# Mutational analysis of an antibody Fv against a Salmonella EexN family lipoprotein

The starting design is an antibody Fv that sits across helices and adjoining loops of an EexN family lipoprotein from Salmonella enterica. All structures and effects on binding are computed predictions rather than measurements. Numbering is sequential along each chain.

Target: MLNNEKNKHYYTHLFFCIGITGCEDKTSVDWYVNHHNEMISKYTKCLLAKSWDDITCQNARSAINLEADKPDVRNGVIEARRQVMNRAMKGGDL

Starting design: VH: EVQLLESGGGLVQPGGSLRLSCAASGFTFSSYDMNWVRQAPGKGLEWVSSIDGSGGSTYYADSLKGRFTISRDNSKNTLYLQMNSLRAEDTAVYYCARETFYVLTIWGQGTLVTVSS VL: QSVLTQPPSASGTPGQRVTISCTGTSSKIWIYYDVSWYQQLPGTAPKLLIYGNDKRFSGVPNRFSGSKSGTSASLAISGLRSEDFADYYCGTWDENHFDTVFGGGTRLEIK

Predicted complex (target, then binder):
Amino acid sequence: MLNNEKNKHYYTHLFFCIGITGCEDKTSVDWYVNHHNEMISKYTKCLLAKSWDDITCQNARSAINLEADKPDVRNGVIEARRQVMNRAMKGGDL
Amino acid sequence: EVQLLESGGGLVQPGGSLRLSCAASGFTFSSYDMNWVRQAPGKGLEWVSSIDGSGGSTYYADSLKGRFTISRDNSKNTLYLQMNSLRAEDTAVYYCARETFYVLTIWGQGTLVTVSS
Amino acid sequence: QSVLTQPPSASGTPGQRVTISCTGTSSKIWIYYDVSWYQQLPGTAPKLLIYGNDKRFSGVPNRFSGSKSGTSASLAISGLRSEDFADYYCGTWDENHFDTVFGGGTRLEIK
């Protein structure tokens, strides 16, 4: 009843619902810091769309910056950027 | 065949306004993000602004927000830069450049803007 | 804040190899950034030489090459020729400020 119920009950000022896990903002910096695959996937979409005025894209980038020292983030971001560069250059004139 | 041709540069007094144009040809203009980059005499390259292919998203160098407006008319294959409240430090050659994935792949020849009394 | 730092000048003689460095100055995310290199011949517009750290743009001779290690990128020019006299700029997208950033430029002198 303590922390979990209080946090879930008062989540209404933000966005969604009350619950232990089902009401998380899956686009927040804190969420992405704990979900690296989704963070890198979102970051990759933002790179392709150049949608950096989108707060959820900014959140994914901020989370990457916070987690940059971790090997799975470092390797995953490098690979994602390489794949996007290759795709963009094949589809465009160079 | 891919060409970018800037125009509209000239001499203007401080506080004045000027509109630059960049005529594009040889490619599907609306498919590419476009950029303005400037170079003050004897100085390096400084990015100014960019606009996505649709014209829906624009970005500006922090020091230039509010004074310059980037736009495009895809029906005329033309990129624009509206420059207001011009200052002496805005004196530069202004280049337009075509972008593919954050890389400025094709550049125009530039047009000179001189802001002087 | 991240700034790309280049030496203001470099020199070499015909036939030699020269390298020009480009170093990011902060943020660990700079390790991931893709560096491009631009050549500006005297009195002309810049043109793209290298993109994606090490990929030559169409029509660029293979004596131009790029590399990147950590926060530092390099442009190498082998078989140096008199027409390589130019200013060279590195560039990248700065995701913190949503803008393209250029290094300060390196003037390459031949002899």
């Amino acid at each position: 009843m303590l922390n979990n119920e209080k946090n879930k009950h008062y989540y209404t000022h933000l966005f969604f619902c009350i619950g232990i896990t089902g009401c998380e903002d899956k686009t927040s910096v804190d969420w992405y810091v704990n979900h690296h695959n989704e963070m890198i996937s979102k970051y990759t979409k933002c790179l392709l769309a150049k949608s950096w005025d989108d707060i959820t894209c900014q959140n994914a980038r901020s989370a990457i910056n916070l987690e940059a020292d971790k090997p799975d983030v470092r390797n995953g971001v490098i690979e994602a950027r390489r794949q996007v560069m290759n795709r963009a250059m094949k589809g465009g004139d160079l | 065949e891919v060409q970018l041709l800037e125009s509209g540069g000239g001499l203007v007094q401080p506080g004045g306004s000027l509109r630059l144009s960049c005529a594009a040809s040889g490619f599907t203009f609306s498919s590419y993000d476009m950029n303005w980059v400037r170079q003050a005499p004897g100085k390096g390259l400084e990015w100014v602004s960019s606009i996505d292919g649709s014209g829906g998203s624009t970005y500006y160098a922090d020091s230039l927000k509010g004074r310059f407006t980037i736009s495009r008319d895809n029906s005329k294959n033309t990129l624009y830069l509206q420059m207001n409240s011009l200052r002496a430090e805005d004196t530069a050659v202004y280049y337009c450049a075509r972008e593919t994935f954050y890389v400025l792949t094709i550049w125009g020849q530039g047009t000179l803007v001189t802001v002087s009394s | 804040q991240s700034v790309l730092t280049q030496p203001p000048s470099a020199s070499g003689t015909p036939g030699q190899r020269v390298t020009i460095s480009c170093t990011g100055t902060s943020s660990k995310i700079w390790i991931y950034y893709d560096v491009s290199w631009y050549q500006q011949l005297p009195g002309t517009a810049p043109k793209l030489l290298i993109y994606g750290n090490d990929k030559r743009f169409s029509g660029v001779p293979n004596r131009f090459s790029g590399s990147k290690s950590g926060t530092s990128a390099s442009l190498a020019i082998s078989g140096l020729r008199s027409e390589d006299f130019a200013d060279y700029y590195c560039g990248t997208w700065d995701e913190n400020h949503f803008d393209t950033v250029f290094g300060g430029g390196t003037r390459l002198e031949i002899k």

The third heavy-chain loop meets hydrophobic target residues L47, V84, M85, A88 and M89, with salt bridges to target K50 and D93. The first light-chain loop lies against target R74, V77 and I78, while the third reaches target Y43, W52, R61 and R81.

1. The first step mutates Y to H at light-chain position 51, a framework site resting on target M85, M89 and L94. The prediction classes this mutation as affinity-reducing. Histidine retains only L94, and light-chain D34 loses its salt bridge to target R81. The smaller, more polar ring probably covers this hydrophobic patch less well.

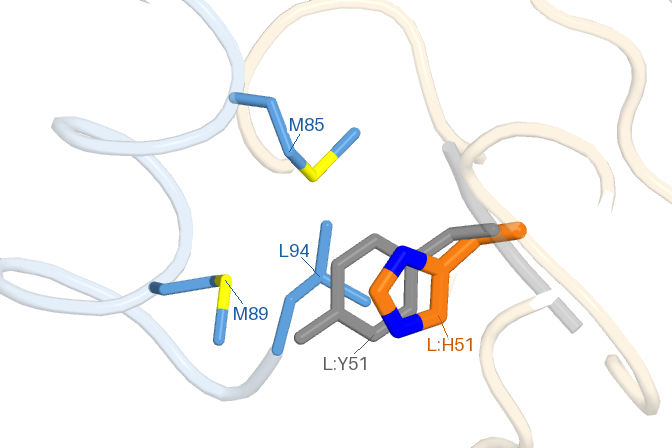
Y to H at light-chain position 51 is shown with the old side chain gray, the new one orange, and target M85, M89 and L94 blue. These views use one predicted model apiece and draw its polar contacts as dashes; the description keeps to bonds found in a majority of the models.

2. The same tyrosine, against target M85, M89 and L94, is next mutated from Y to D at light-chain position 51. Computed binding is much weaker. Aspartate touches only M85, and a short, charged side chain is likely a poor partner for these nonpolar residues.

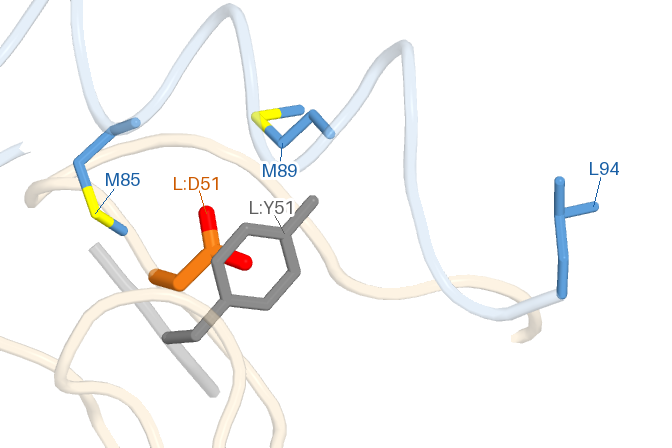
Y to D at light-chain position 51 is shown with target M85, M89 and L94.

3. E to R at light-chain position 95 replaces a glutamate that hydrogen-bonds to target Y43 and R61 and forms a salt bridge with R81. The Fv ends up binding far worse in the prediction. No reliable pose emerges, but placing a positive charge between two target arginines plausibly causes repulsion.

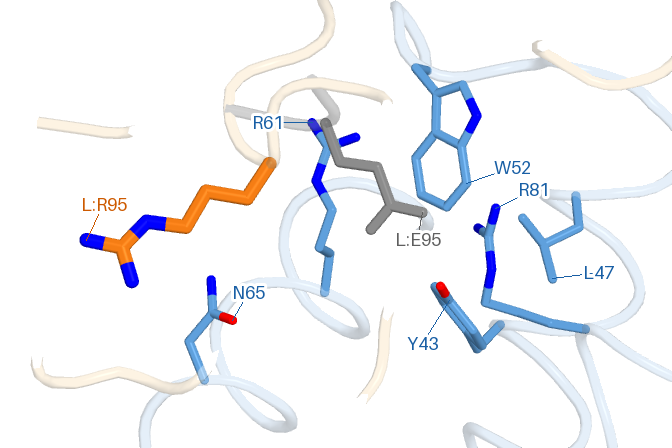
E to R at light-chain position 95 is shown with target Y43, R61 and R81.

4. Y to F at heavy-chain position 102 alters a residue that lies against target L47 and K50 and hydrogen-bonds to W52 and the L47 backbone. Following this mutation, the Fv is expected to bind much less tightly. Phenylalanine keeps only the K50 contact, and heavy-chain Y59 loses its bond to the target K50 backbone. The tyrosine hydroxyl appears to anchor this region.

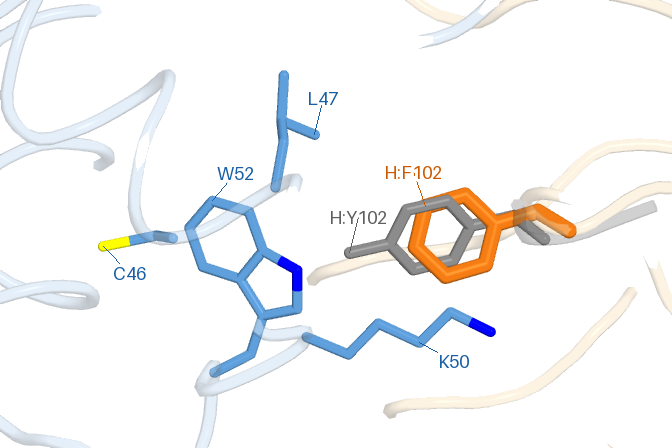
Y to F at heavy-chain position 102 is shown with target L47, K50 and W52.

5. This step combines heavy-chain G to S at position 53 and F to K at position 101 with light-chain Y to M at position 32 and F to L at position 57. The glycine has no stable contact, while heavy-chain F101 touches target L47, V84, M85 and A88. Light-chain Y32 contacts target I64, A68, R74, V77, I78 and R81, and light-chain F57 meets target L94. The set is predicted to be roughly affinity-neutral and is not retained. The lysine meets target M89, and the other new residues make no lasting contact. The pose shifts, bringing heavy-chain Y102 onto target M85, and this rearrangement may offset the losses.

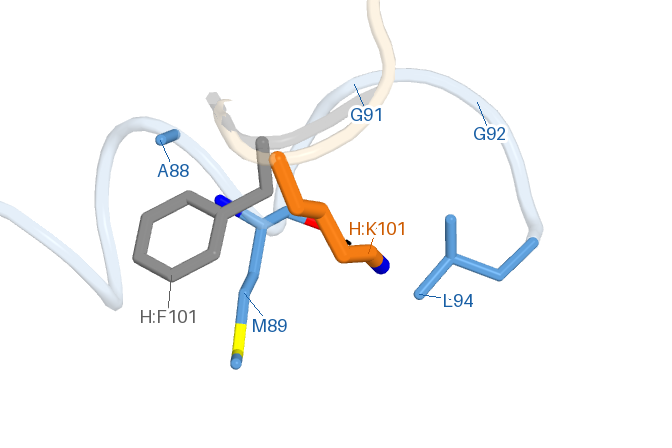
F to K at heavy-chain position 101 is shown with target A88, M89 and L94, the old binder superposed on the new pose.

6. Y to A at heavy-chain position 102 replaces the tyrosine that engages target L47, K50 and W52. The computation gives much weaker binding. The Fv cannot be placed with confidence, consistent with a need for the ring and its hydroxyl.

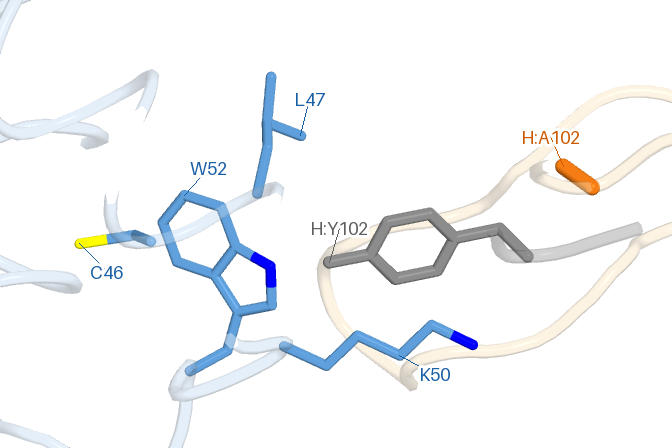
Y to A at heavy-chain position 102 is shown with target L47, K50 and W52.

7. Y to D at heavy-chain position 32 changes a hydrogen-bond partner of target D93. The modelled Fv ends up binding better and becomes the working design. Aspartate sits near the like charge of D93, so local chemistry does not explain the gain. Adjustments elsewhere may contribute: heavy-chain S57 bonds to target D53, and heavy-chain F101 exchanges target L47 and M85 for L48.

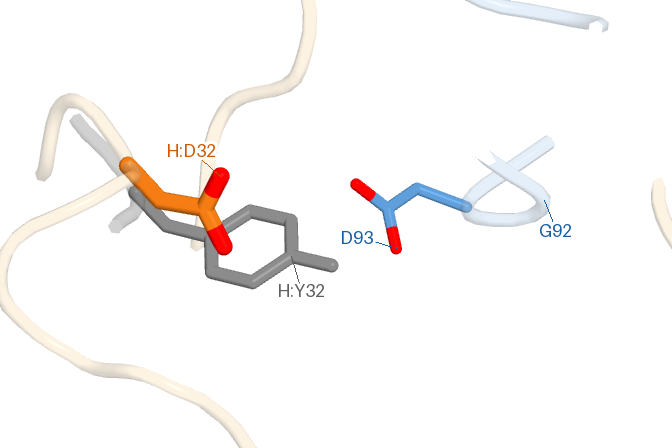
Y to D at heavy-chain position 32 is shown with target G92 and D93.

8. F to N at light-chain position 98 replaces a ring lying against target W52 and Q58. Following this mutation, the Fv is predicted to bind more tightly, and the change joins the working design. Asparagine hydrogen-bonds to target R61, while light-chain S58 gains a backbone bond with target L94. These polar contacts may outweigh the lost packing.

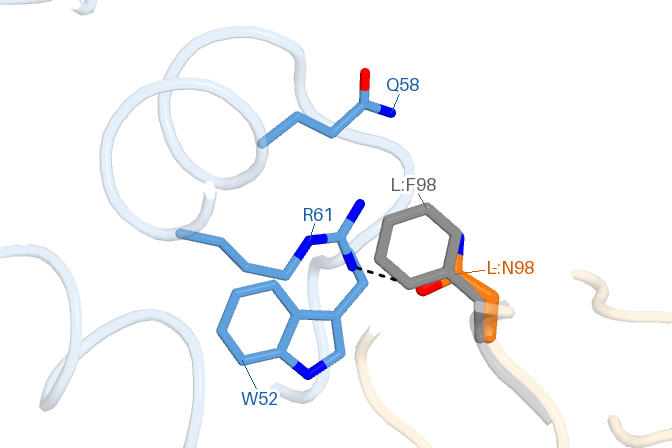
F to N at light-chain position 98 is shown with target W52, Q58 and R61.

9. Y to A at light-chain position 32 shortens a residue that now rests on target R74, V77 and I78 and bonds to R81 through its backbone. The mutation is predicted to be strongly affinity-reducing. Alanine retains V77 and I78 only, and light-chain D34 loses its salt bridge to target R81. A looser hold on that arginine may contribute in this background.

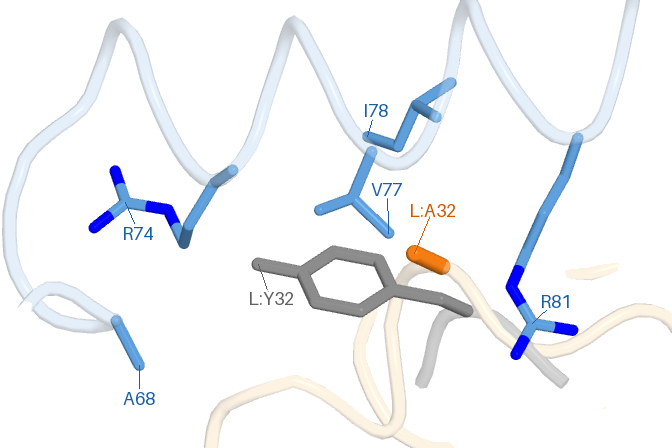
Y to A at light-chain position 32 is shown with target R74, V77, I78 and R81.

10. Y to R at light-chain position 33 alters a residue that only grazes target R81. Computed binding is much weaker. Arginine also makes only marginal contact, so direct packing explains little. Repulsion from R81 is possible, and some heavy-chain contacts with target L48 and K50 disappear.

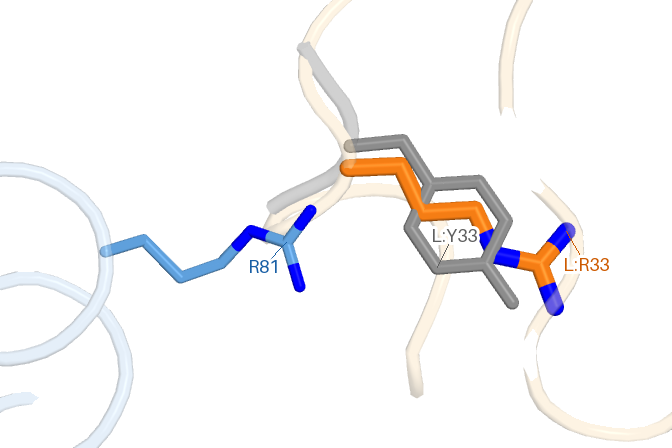
Y to R at light-chain position 33 is shown with target R81.

11. Heavy-chain T to S at position 100 and Y to D at position 102 accompany light-chain G to P at position 52 and S to G at position 58. On the target, the threonine touches D93 and L94, the tyrosine engages L47, K50 and W52, the glycine brushes M85, and the serine backbone bonds to L94. The Fv ends up with far worse predicted binding. No dependable pose results. Loss of heavy-chain Y102 is a likely cause, although this step does not isolate it.

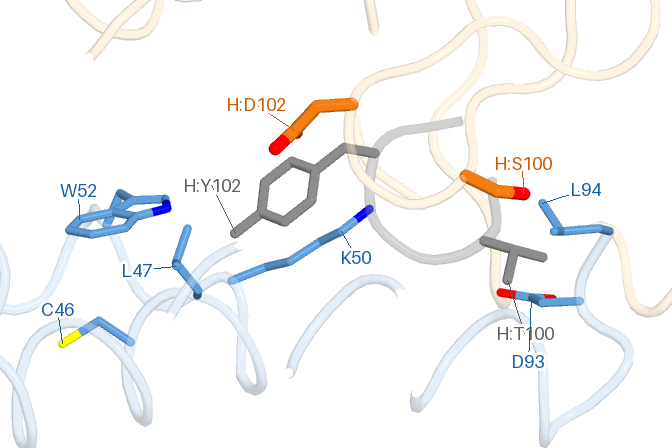
Heavy-chain Y to D at position 102 and T to S at position 100 are shown with target L47, K50, W52, D93 and L94.

12. Heavy-chain G to D at position 56 is combined with light-chain I to V at position 29, D to T at position 34 and F to D at position 57. The original residues, respectively, graze target D53, graze N65, form a salt bridge with R81 and rest on L94. Following these mutations, the Fv is expected to bind much less tightly. Valine now lies against N65 and heavy-chain D56 stays peripheral, but threonine scarcely reaches R81 and light-chain D57 leaves L94. Either loss could contribute.

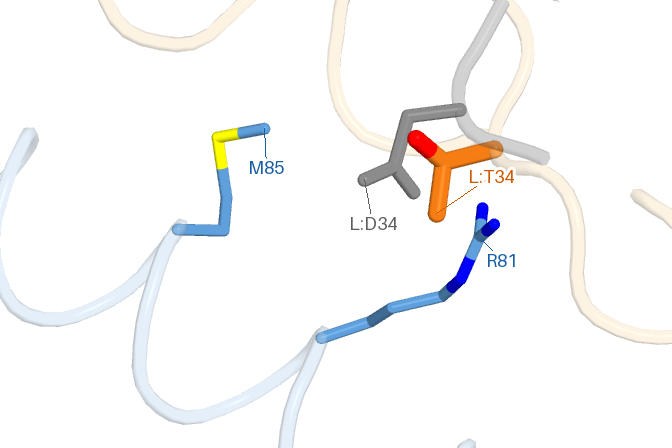
D to T at light-chain position 34 is shown with target R81 and M85.

13. E to D at light-chain position 95 shortens the acidic residue that engages target Y43, R61 and R81. The prediction marks it as affinity-reducing. Aspartate keeps the hydrogen bonds to Y43 and R61 but lacks the R81 salt bridge, probably because its reach is insufficient in this setting.

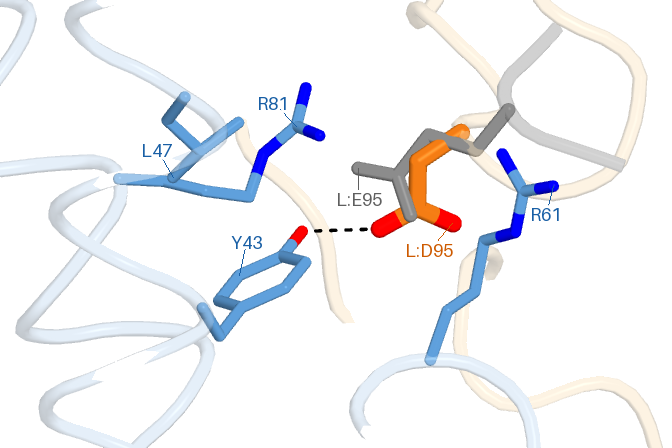
E to D at light-chain position 95 is shown with target Y43, R61 and R81.

14. Heavy-chain Y to D at position 102 accompanies light-chain Y to L at position 51, F to I at position 57 and S to R at position 58. The heavy-chain tyrosine contacts target L47, K50 and W52. The light-chain residues all meet target L94, with the tyrosine also covering M85 and M89. The computation gives much weaker binding. The pose is too uncertain to assign contacts, and loss of heavy-chain Y102 is again a plausible contributor.

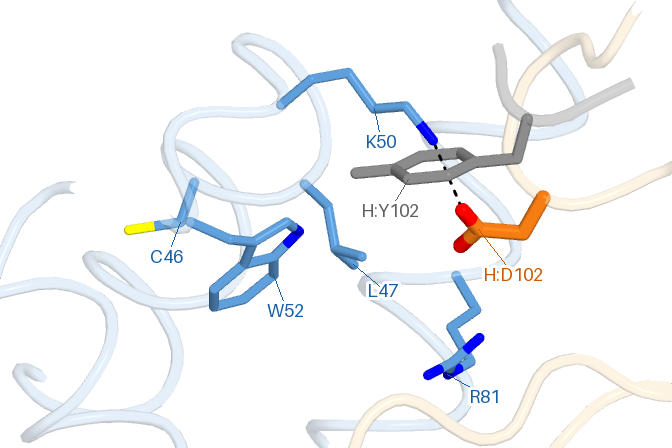
Y to D at heavy-chain position 102 is shown with target L47, K50, W52 and R81.

15. N to D at light-chain position 96 replaces an amide that now hydrogen-bonds to target N65. The modelled Fv ends up binding worse. Aspartate hardly contacts N65, suggesting that the site favors a hydrogen-bond donor, which a carboxylate lacks.

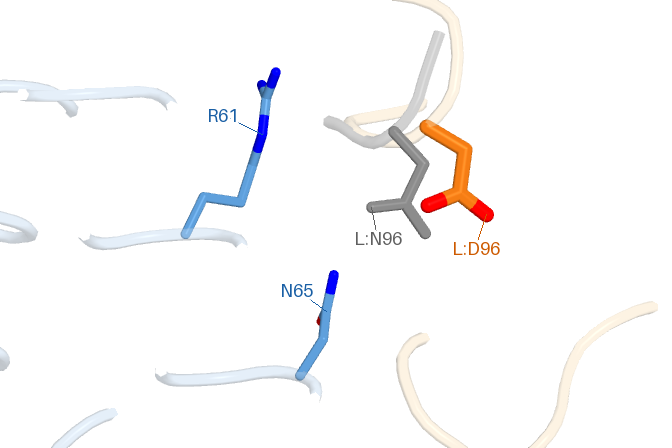
N to D at light-chain position 96 is shown with target R61 and N65.

16. Y to L at light-chain position 32 replaces the ring against target R74, V77 and I78. Following this mutation, the Fv is predicted to bind much less tightly. Leucine keeps R74, V77 and the backbone bond to target R81 but loses I78. Its branched shape may fit this surface less well in the current pose.

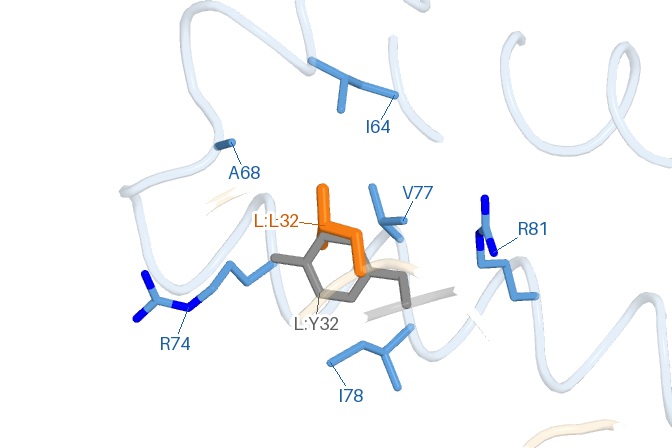
Y to L at light-chain position 32 is shown with target R74, V77, I78 and R81.

17. Heavy-chain D to Y at position 32 is combined with light-chain Y to A at position 32, E to D at position 95 and N to G at position 98. On the target, the outgoing aspartate lies near D93, the tyrosine covers R74, V77 and I78, the glutamate engages Y43, R61 and R81, and the asparagine bonds to R61. The set is predicted to be affinity-enhancing and becomes the working design. Heavy-chain Y32 regains its bond to target D93, light-chain A32 touches target V77 and I78, and light-chain G98 only brushes target R61. Light-chain D95 now forms the salt bridge with target R81 and bonds to Y43, R61 and N65, while heavy-chain D33 gains a salt bridge to target K50. Light-chain A32 and D95 are each unfavorable alone, so the smaller side chains may together allow a different fit. No single mutation can be credited.

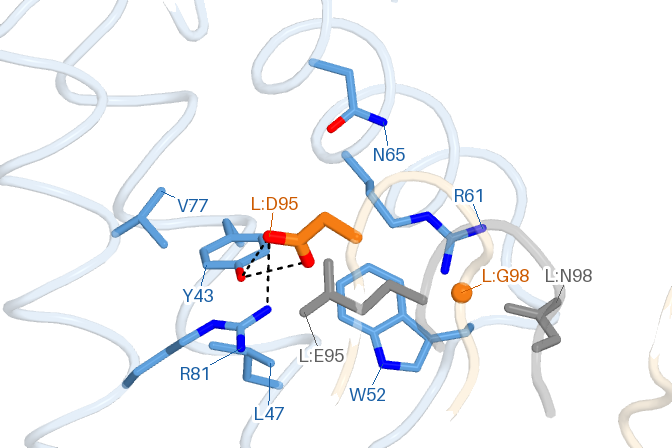
Light-chain E to D at position 95 and N to G at position 98 are shown with target Y43, W52, R61, N65 and R81.

The design from step 17 is the best overall, with a confidently modelled interface and far better predicted binding than the start. Its net mutations are all in the light chain: Y to A at position 32, E to D at position 95 and F to G at position 98.

Final design: VH: EVQLLESGGGLVQPGGSLRLSCAASGFTFSSYDMNWVRQAPGKGLEWVSSIDGSGGSTYYADSLKGRFTISRDNSKNTLYLQMNSLRAEDTAVYYCARETFYVLTIWGQGTLVTVSS VL: QSVLTQPPSASGTPGQRVTISCTGTSSKIWIAYDVSWYQQLPGTAPKLLIYGNDKRFSGVPNRFSGSKSGTSASLAISGLRSEDFADYYCGTWDDNHGDTVFGGGTRLEIK

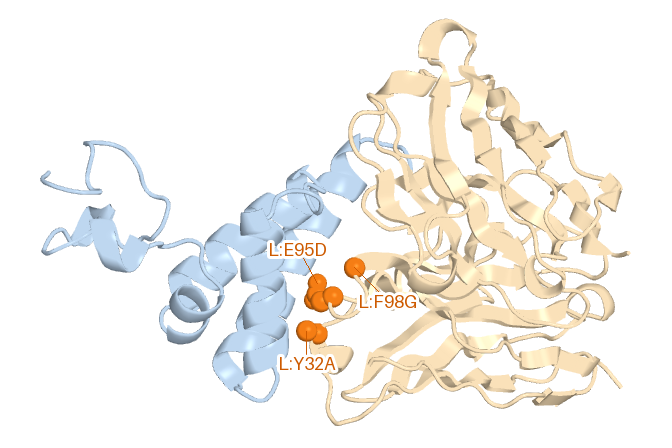
The final complex is shown with the target pale blue, the binder pale orange, and side chains that differ from the start as orange spheres.

The predictions favor a tyrosine at heavy-chain position 102, with its ring against target L47 and K50 and its hydroxyl available to W52 and the L47 backbone. They also favor an acid at light-chain position 95 that reaches target R81, an amide at light-chain position 96 for target N65, and a large aromatic residue at light-chain position 51 over target M85 and L94. Complementary charges surround these contacts, with heavy-chain D33 and E99 facing target K50 and heavy-chain R98 facing target D93. At light-chain position 32, tyrosine is preferred to either single replacement, and alanine is favored only in the combination that also shortens light-chain positions 95 and 98 and restores heavy-chain Y32. The predictions argue against replacing heavy-chain Y102, adding positive charge near target R81, or placing small polar or acidic side chains on the hydrophobic patch around target M85, M89 and L94.